# Side-chain replacements in a nanobody against a Sphingomonas DUF3617 protein

The target was a DUF3617 family protein from Sphingomonas. The site lay on a surface of beta strands and neighbouring loops.

Target sequence: MTGRVRYAFLGVALTAAAPATLLSQIAPGLWEFSGPRNAPVRRVCLREPEVLARVEHQRRNCTQSIVRNDSITAIVDYTCPGAGFGNSKITMLTPRSMRIETQGISGEAPFAYVVQARRIGPCPAH

Starting nanobody sequence: QVQLVETGGGLVQAGGSLRLSCATSGFDFSETVTGWYRQAPGKERELVASIFSNGKTYYADSVKGRFTISRDNAKNTISLEMNSLKPDDTAVYYCNINPVTDLGEQNWGQGTQVTVSS

The predicted pose of the binder on its target:
């Protein structure tokens, strides 16, 4: 009977996590939108992060295609049947603040502007 | 560095045609919207046509059916084919990718003059 303690060295495989993409870092919550020039500041409860790309068409049924989504830049094309389409370039300034350059067609009129978006807290309770 | 240079303007009789070209560098068409704009003397600059990153196009009502925007990825160019030209099309024509900034300024080149005589 050999009652010896065996030590097994379990190698911990350190897996380098891929850098998180910009769109995956957008947290749900209460977001504040500043701009374009002379527009009042707006607060929107975001439940779905993709709505951030559709600043002009936030309350429409739209489809979107992600053109680019790295850790600091996302570029999104979107189409809203009957309401228009757009292209948005989102730049992450911090995990809670984004600069959004957006242009497209709303109804039959062109739009182009820049907004700043900041997550300011959880969505208000009922 | 983004660069856009307009060429192809000139003098043409009403009903004639011109093809404008915009030489581009420093951006990827698959990520970027490019537009043709024009400004006549005493008027505000207006969007004439756009080509979006997914290839969708937009035309102002005043040019629909007469103008065609296109891009050539191999040549890094955006073109505006202008047919059935009218005196009201007389303007300086510009191409641009960022019509506004958060400072409210746009960086415009010199453009190319189009003059349509009656």
């Amino acid at each position: 009977m050999t009652g010896r303690v065996r030590y097994a060295f379990l190698g911990v495989a350190l897996t380098a996590a891929a850098p998180a993409t910009l769109l995956s870092q957008i947290a749900p919550g209460l977001w504040e939108f500043s701009g374009p020039r002379n527009a009042p500041v707006r607060r929107v409860c975001l439940r779905e992060p993709e709505v951030l790309a559709r600043v002009e068409h936030q309350r429409r049924n739209c489809t979107q295609s992600i053109v680019r989504n790295d850790s600091i830049t996302a570029i999104v094309d979107y189409t809203c049947p009957g309401a228009g389409f757009g292209n948005s370039k989102i730049t992450m300034l911090t995990p809670r603040s984004m600069r959004i350059e957006t242009q497209g067609i709303s109804g039959e009129a062109p739009f182009a502007y820049v907004v700043q978006a900041r997550r300011i807290g959880p969505c208000p309770a009922h | 560095q983004v660069q856009l240079v307009e060429t192809g303007g000139g003098l043409v009789q009403a009903g004639g045609s011109l093809r404008l070209s915009c030489a581009t560098s420093g951006f990827d068409f698959s990520e970027t919207v490019t537009g043709w704009y024009r400004q006549a003397p005493g008027k505000e600059r207006e969007l004439v046509a756009s080509i979006f990153s997914n290839g969708k196009t937009y035309y102002a009502d005043s040019v629909k059916g007469r103008f065609t925007i296109s891009r050539d990825n191999a040549k890094n160019t955006i073109s505006l084919e202008m047919n059935s030209l009218k005196p009201d099309d007389t303007a300086v024509y510009y191409c641009n990718i960022n019509p506004v900034t958060d400072l409210g300024e746009q960086n415009w080149g010199q453009g190319t003059q189009v003059t349509v005589s009656s």

Nothing was measured at the bench; all structures and effects on binding were computed. Residues were numbered sequentially along each chain, not by an antibody scheme.

In the starting design, the binder's CDR1 loop met target Arg68, Ile75, Asn87 and Gln103. CDR2 covered the region around target Phe85, and CDR3 reached target Ala112 and Tyr113. Each mutant carried one binder replacement and was compared with the template, the best design up to that point.

## Ser53Ala

Mutant Ser53Ala was predicted to behave as a compromised binder. In CDR2, Ser53 had hydrogen bonded to target Asp77 and Asn87, whereas alanine, lacking the hydroxyl, only grazed them. The nanobody shifted, and new packing of binder Thr101 against target Glu101 apparently did not compensate. Serine was retained.

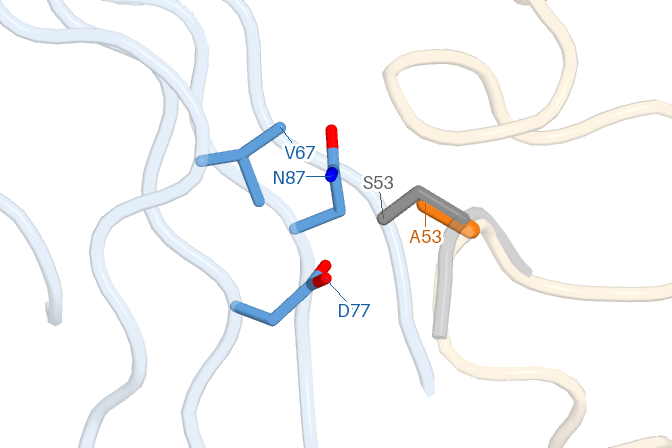
Ser53Ala beside target Val67, Asp77 and Asn87, with the old side chain in gray, the new one in orange and target residues in blue. The close-ups each come from a single predicted structure, whose polar contacts are dashed; the discussion ignores those that don't recur across predictions.

## Val33Tyr

When Val33Tyr was applied, predicted binding went down. Valine in CDR1 had rested against target Asn87 and Gln103; tyrosine kept Gln103 but exchanged Asn87 for Ala112. The aromatic ring may have been too large for this spot, and the template stood.

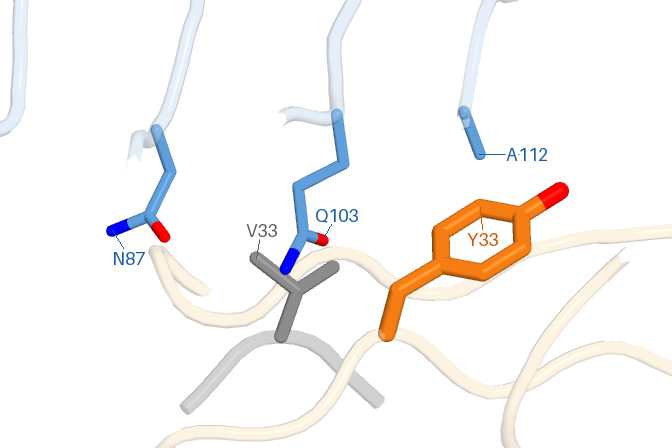
Val33Tyr with target Asn87, Gln103 and Ala112.

## Phe52Tyr

Phe52Tyr seemed to hurt modelled binding severely and was discarded. Both rings at this CDR2 position lay against target Phe85 and Gly104, so the contacts did not explain the loss. One possibility was the cost of burying a polar hydroxyl in a closely fitted space.

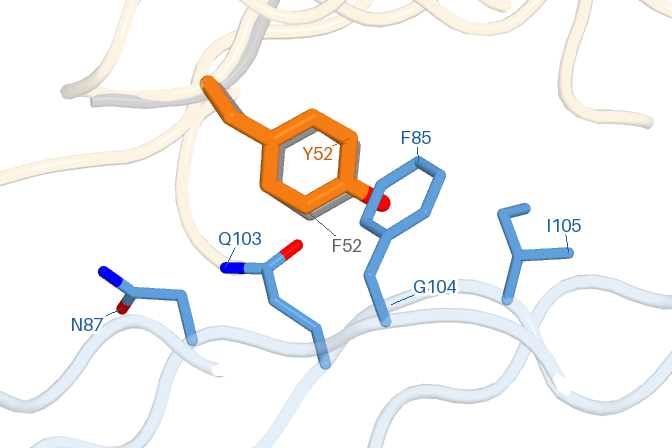
Phe52Tyr with target Phe85, Asn87, Gln103, Gly104 and Ile105.

## Thr101Tyr

Predicted binding after Thr101Tyr was weaker. This CDR3 threonine had only brushed target Val114, and tyrosine made a similarly marginal contact with target Ala112. The ring appeared to add bulk without finding a surface to cover, and threonine stayed.

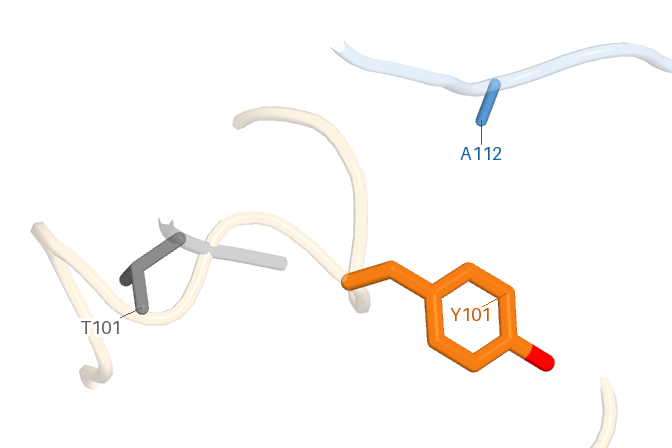
Thr101Tyr near target Ala112, with the old binder superimposed on the new pose.

## Gly104Tyr

Mutant Gly104Tyr was modelled as a poorer binder and was dropped. Binder Gly104, in CDR3, had been just within reach of target Arg37, while tyrosine found no consistent partner. The contacts said little about the cause, although the loop may have accommodated a large side chain badly.

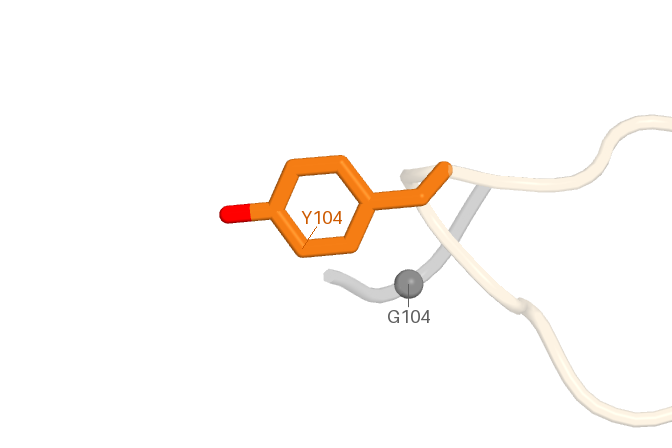
Gly104Tyr with the old binder superimposed on the new pose and no target residue close enough to draw.

## Pro99Ser

With Pro99Ser in CDR3, computed binding fell. Proline had packed against target Gln103 and Ala112, whereas serine held no lasting contact. The nanobody moved, so that binder Asn98 hydrogen bonded to target Gln103 and binder Val100 met target Val114, but binder Leu47 left target Pro110. Proline, which probably supplied both nonpolar surface and loop rigidity, was kept.

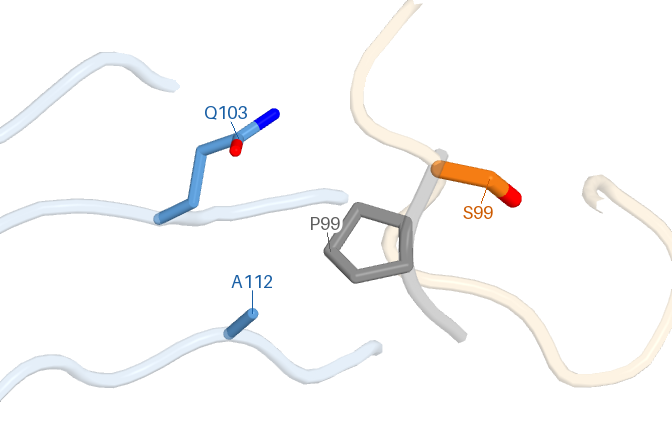
Pro99Ser with target Gln103 and Ala112.

## Asp102Glu

Asp102Glu seemed to help predicted binding. Aspartate in CDR3 had scarcely reached target Val114. Glutamate packed against that residue, formed a salt bridge with target Arg99 and shared a main-chain hydrogen bond with target Arg37. Its extra methylene plausibly gave the same negative charge more reach while adding packing surface. This mutant became the template.

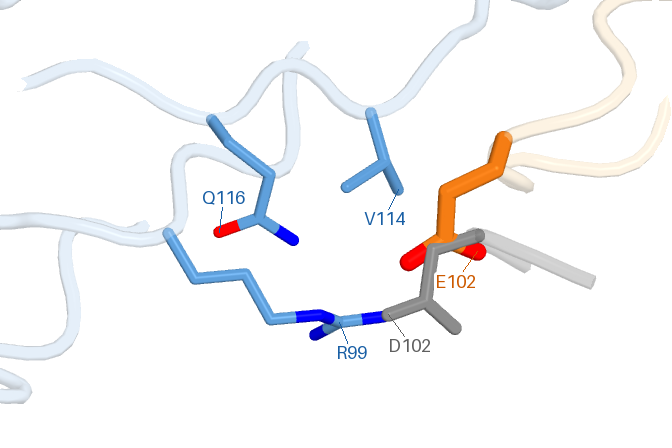
Asp102Glu with target Arg99, Val114 and Gln116.

## Lys56Pro

Computed binding after Lys56Pro was far weaker, and lysine was retained. Either residue at this CDR2 position touched target Phe85, but changes appeared in CDR3: binder Val100 displaced binder Asn98 as a partner of target Ala112, and binder Glu102 lost its salt bridge to target Arg99. Proline restricts the backbone and lacks an amide hydrogen, so it may have distorted CDR2.

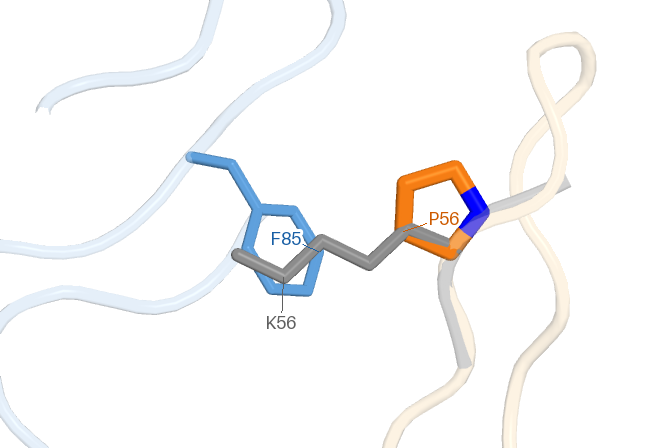
Lys56Pro beside target Phe85, with the old binder superimposed on the new pose.

## Val100Thr

Mutant Val100Thr was predicted to be roughly equivalent to the template and was not adopted. Valine in CDR3 had contacted target Glu101, Gln103 and Tyr113; the similarly shaped but polar threonine lay against target Ala112 and Tyr113.

As the nanobody shifted, binder Glu31 left the like charge of target Glu101, formed a salt bridge with target Arg68 and met target Ile75. Binder Val33 moved from target Ala112 to Asn87, and binder Tyr37 lost target Pro110. These gains and losses may have cancelled.

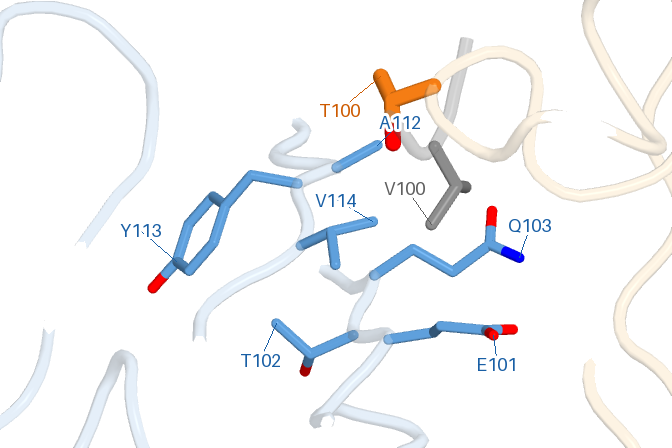
Val100Thr among target Glu101, Gln103, Ala112 and Tyr113.

## Phe52Tyr, repeated

When Phe52Tyr was applied to the template carrying Glu102, predicted binding again dropped sharply. Tyrosine preserved packing with target Phe85, Gly104 and Ile105 and hydrogen bonded to the backbone of target Gly104. However, it lost target Gln103, and binder Leu47 lost target Pro110. The new bond apparently did not repay the cost of fitting in the hydroxyl, and phenylalanine remained.

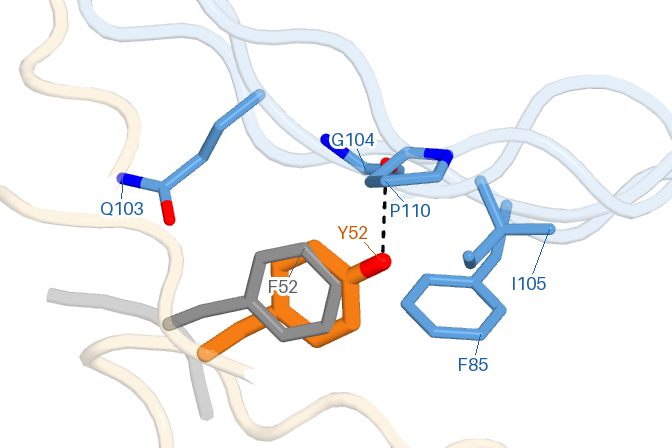
Phe52Tyr with target Phe85, Gln103, Gly104, Ile105 and Pro110.

## Asn98Ile

Asn98Ile appeared to benefit modelled binding. Asparagine in CDR3 had touched target Ala112, and isoleucine extended that contact to target Pro110, although binder Val100 lost target Gln103. A branched hydrocarbon probably matched the nonpolar proline and alanine surface better than an amide did. Ile98 joined Glu102 in the template.

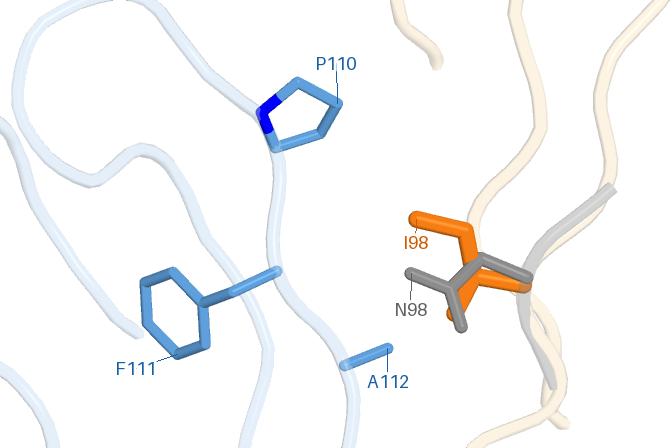
Asn98Ile with target Pro110, Phe111 and Ala112.

## Gly104Ser

Predicted binding after Gly104Ser was about the same. In this template, binder Gly104 had only skimmed target Ala112 and Tyr113. Serine leaned on target Pro36 and hydrogen bonded to the backbone of target Ala112, while binder Val100 regained target Gln103. The small side chain was tolerated where tyrosine had not been, but its added contacts brought no clear advantage, so glycine stayed.

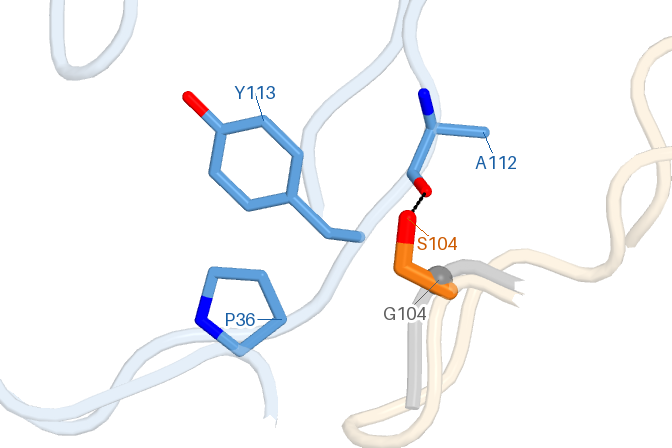
Gly104Ser with target Pro36, Ala112 and Tyr113.

## Val100Ile

Mutant Val100Ile was predicted to behave as an improved binder. Valine had packed against target Glu101, whereas isoleucine, larger by one carbon, also reached target Gln103. Both target side chains have methylene groups beneath their polar tips, which isoleucine may have covered more fully. The replacement was carried into the template.

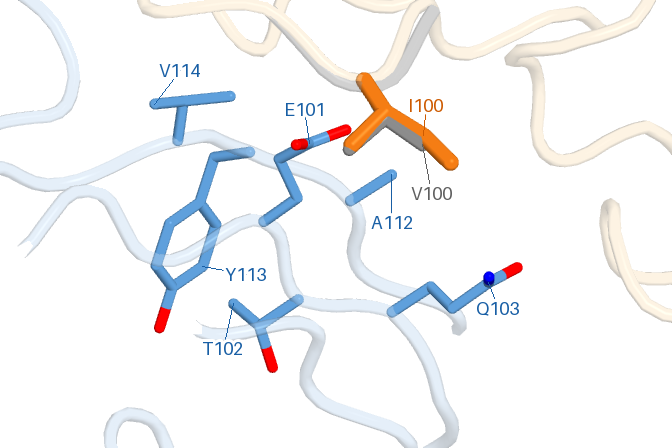
Val100Ile among target Glu101, Thr102, Gln103 and Tyr113.

## Ile100Arg

With Ile100Arg, computed binding went down steeply. Arginine kept the packing with target Glu101 and Gln103, reached target Lys89, and hydrogen bonded to target Asn87 and, backbone to backbone, to target Tyr113. The nanobody repositioned: binder Glu31 left target Glu101 for Val67, Ile75 and a salt bridge with Arg68, while binder Val33 and Tyr37 lost target Ala112 and Pro110, respectively.

Threonine had produced a similar rearrangement without a clear penalty, so arginine's length, or its positive charge beside target Lys89, was the likelier cause. Isoleucine was retained.

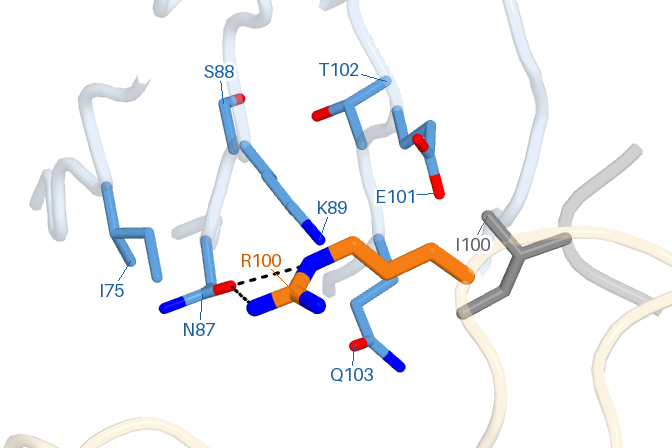
Ile100Arg among target Ile75, Asn87, Lys89, Glu101 and Gln103.

## Lys56Trp

Lys56Trp seemed to matter little for predicted binding and was not taken forward. Lysine had rested on target Phe85, and tryptophan spread further, onto target Asp77, Gly86 and Asn87. Covering this largely polar patch may have cost as much in displaced water as it returned in packing.

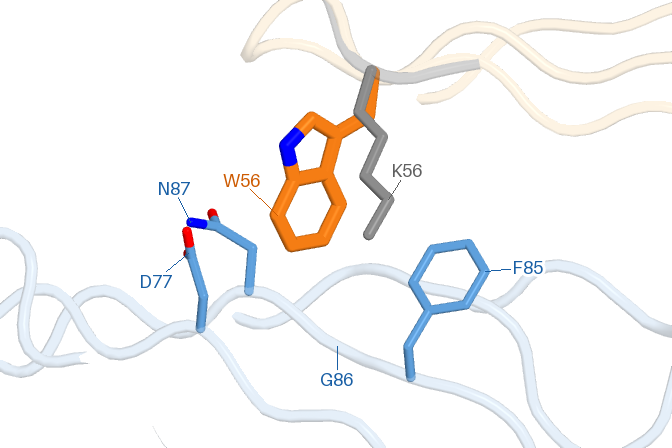
Lys56Trp with target Asp77, Phe85, Gly86 and Asn87.

## Val33Arg

Modelled binding after Val33Arg was much weaker. Valine had sat against target Gln103 and Ala112; arginine gave up both and contacted target Pro110 instead. Together with the tyrosine result, this suggested that the position suited a compact nonpolar residue, and valine was kept.

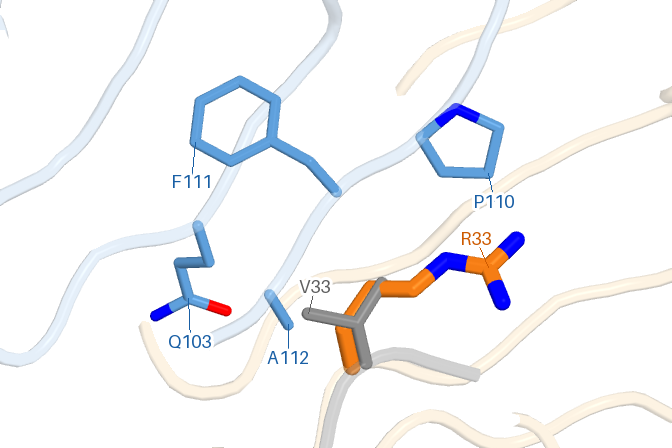
Val33Arg with target Gln103, Pro110, Phe111 and Ala112.

## Lys56Arg

Mutant Lys56Arg was computed to bind about as well as the template, which remained unchanged. Arginine lay against target Phe85 just as lysine had, consistent with their shared positive charge and long aliphatic stems.

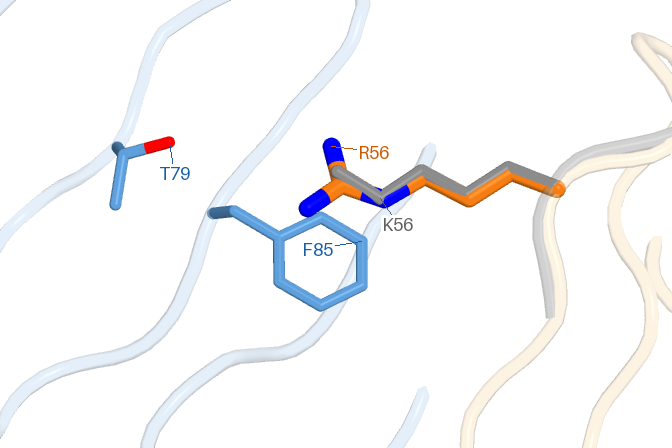
Lys56Arg with target Thr79 and Phe85.

## Asn98Ile + Val100Ile + Asp102Glu

The best design was Asn98Ile + Val100Ile + Asp102Glu. It was predicted to bind far better than the starting nanobody, and its interface was modelled with confidence.

Final nanobody sequence: QVQLVETGGGLVQAGGSLRLSCATSGFDFSETVTGWYRQAPGKERELVASIFSNGKTYYADSVKGRFTISRDNAKNTISLEMNSLKPDDTAVYYCNIIPITELGEQNWGQGTQVTVSS

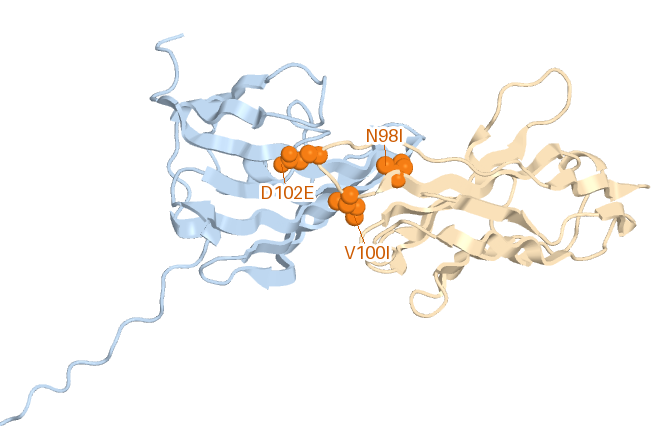
The final complex, with the target in pale blue, the binder in pale orange and the side chains of Asn98Ile + Val100Ile + Asp102Glu as orange spheres.

The predictions favored modest adjustments in CDR3: isoleucine at binder position 98 against target Pro110 and Ala112, isoleucine at 100 across target Glu101 and Gln103, and glutamate at 102. In the final model, binder Glu102 kept its packing with target Val114 and its main-chain bond to target Arg37, but not the salt bridge to target Arg99, so its benefit could not be assigned to charge pairing alone.

They also favored preserving binder Phe52 against target Phe85 and Gln103 to Ile105, a compact Val33, the rigid Pro99 and the hydrogen-bonding Ser53, whose final partner was target Gln103. Binder Tyr58 flanked target Phe85 and Ile105, and framework Tyr37 and Leu47 covered target Pro110, although none of these was varied. Binder position 56 accepted lysine, arginine or tryptophan, and position 104 glycine or serine.

The predictions weighed most heavily against tyrosine at binder position 52, proline at 56 and arginine at 33 or 100, and also disfavored tyrosine at 33, 101 or 104. Extra contacts alone did not ensure stronger predicted binding; closely fitting side chains of moderate size appeared to suit this surface best.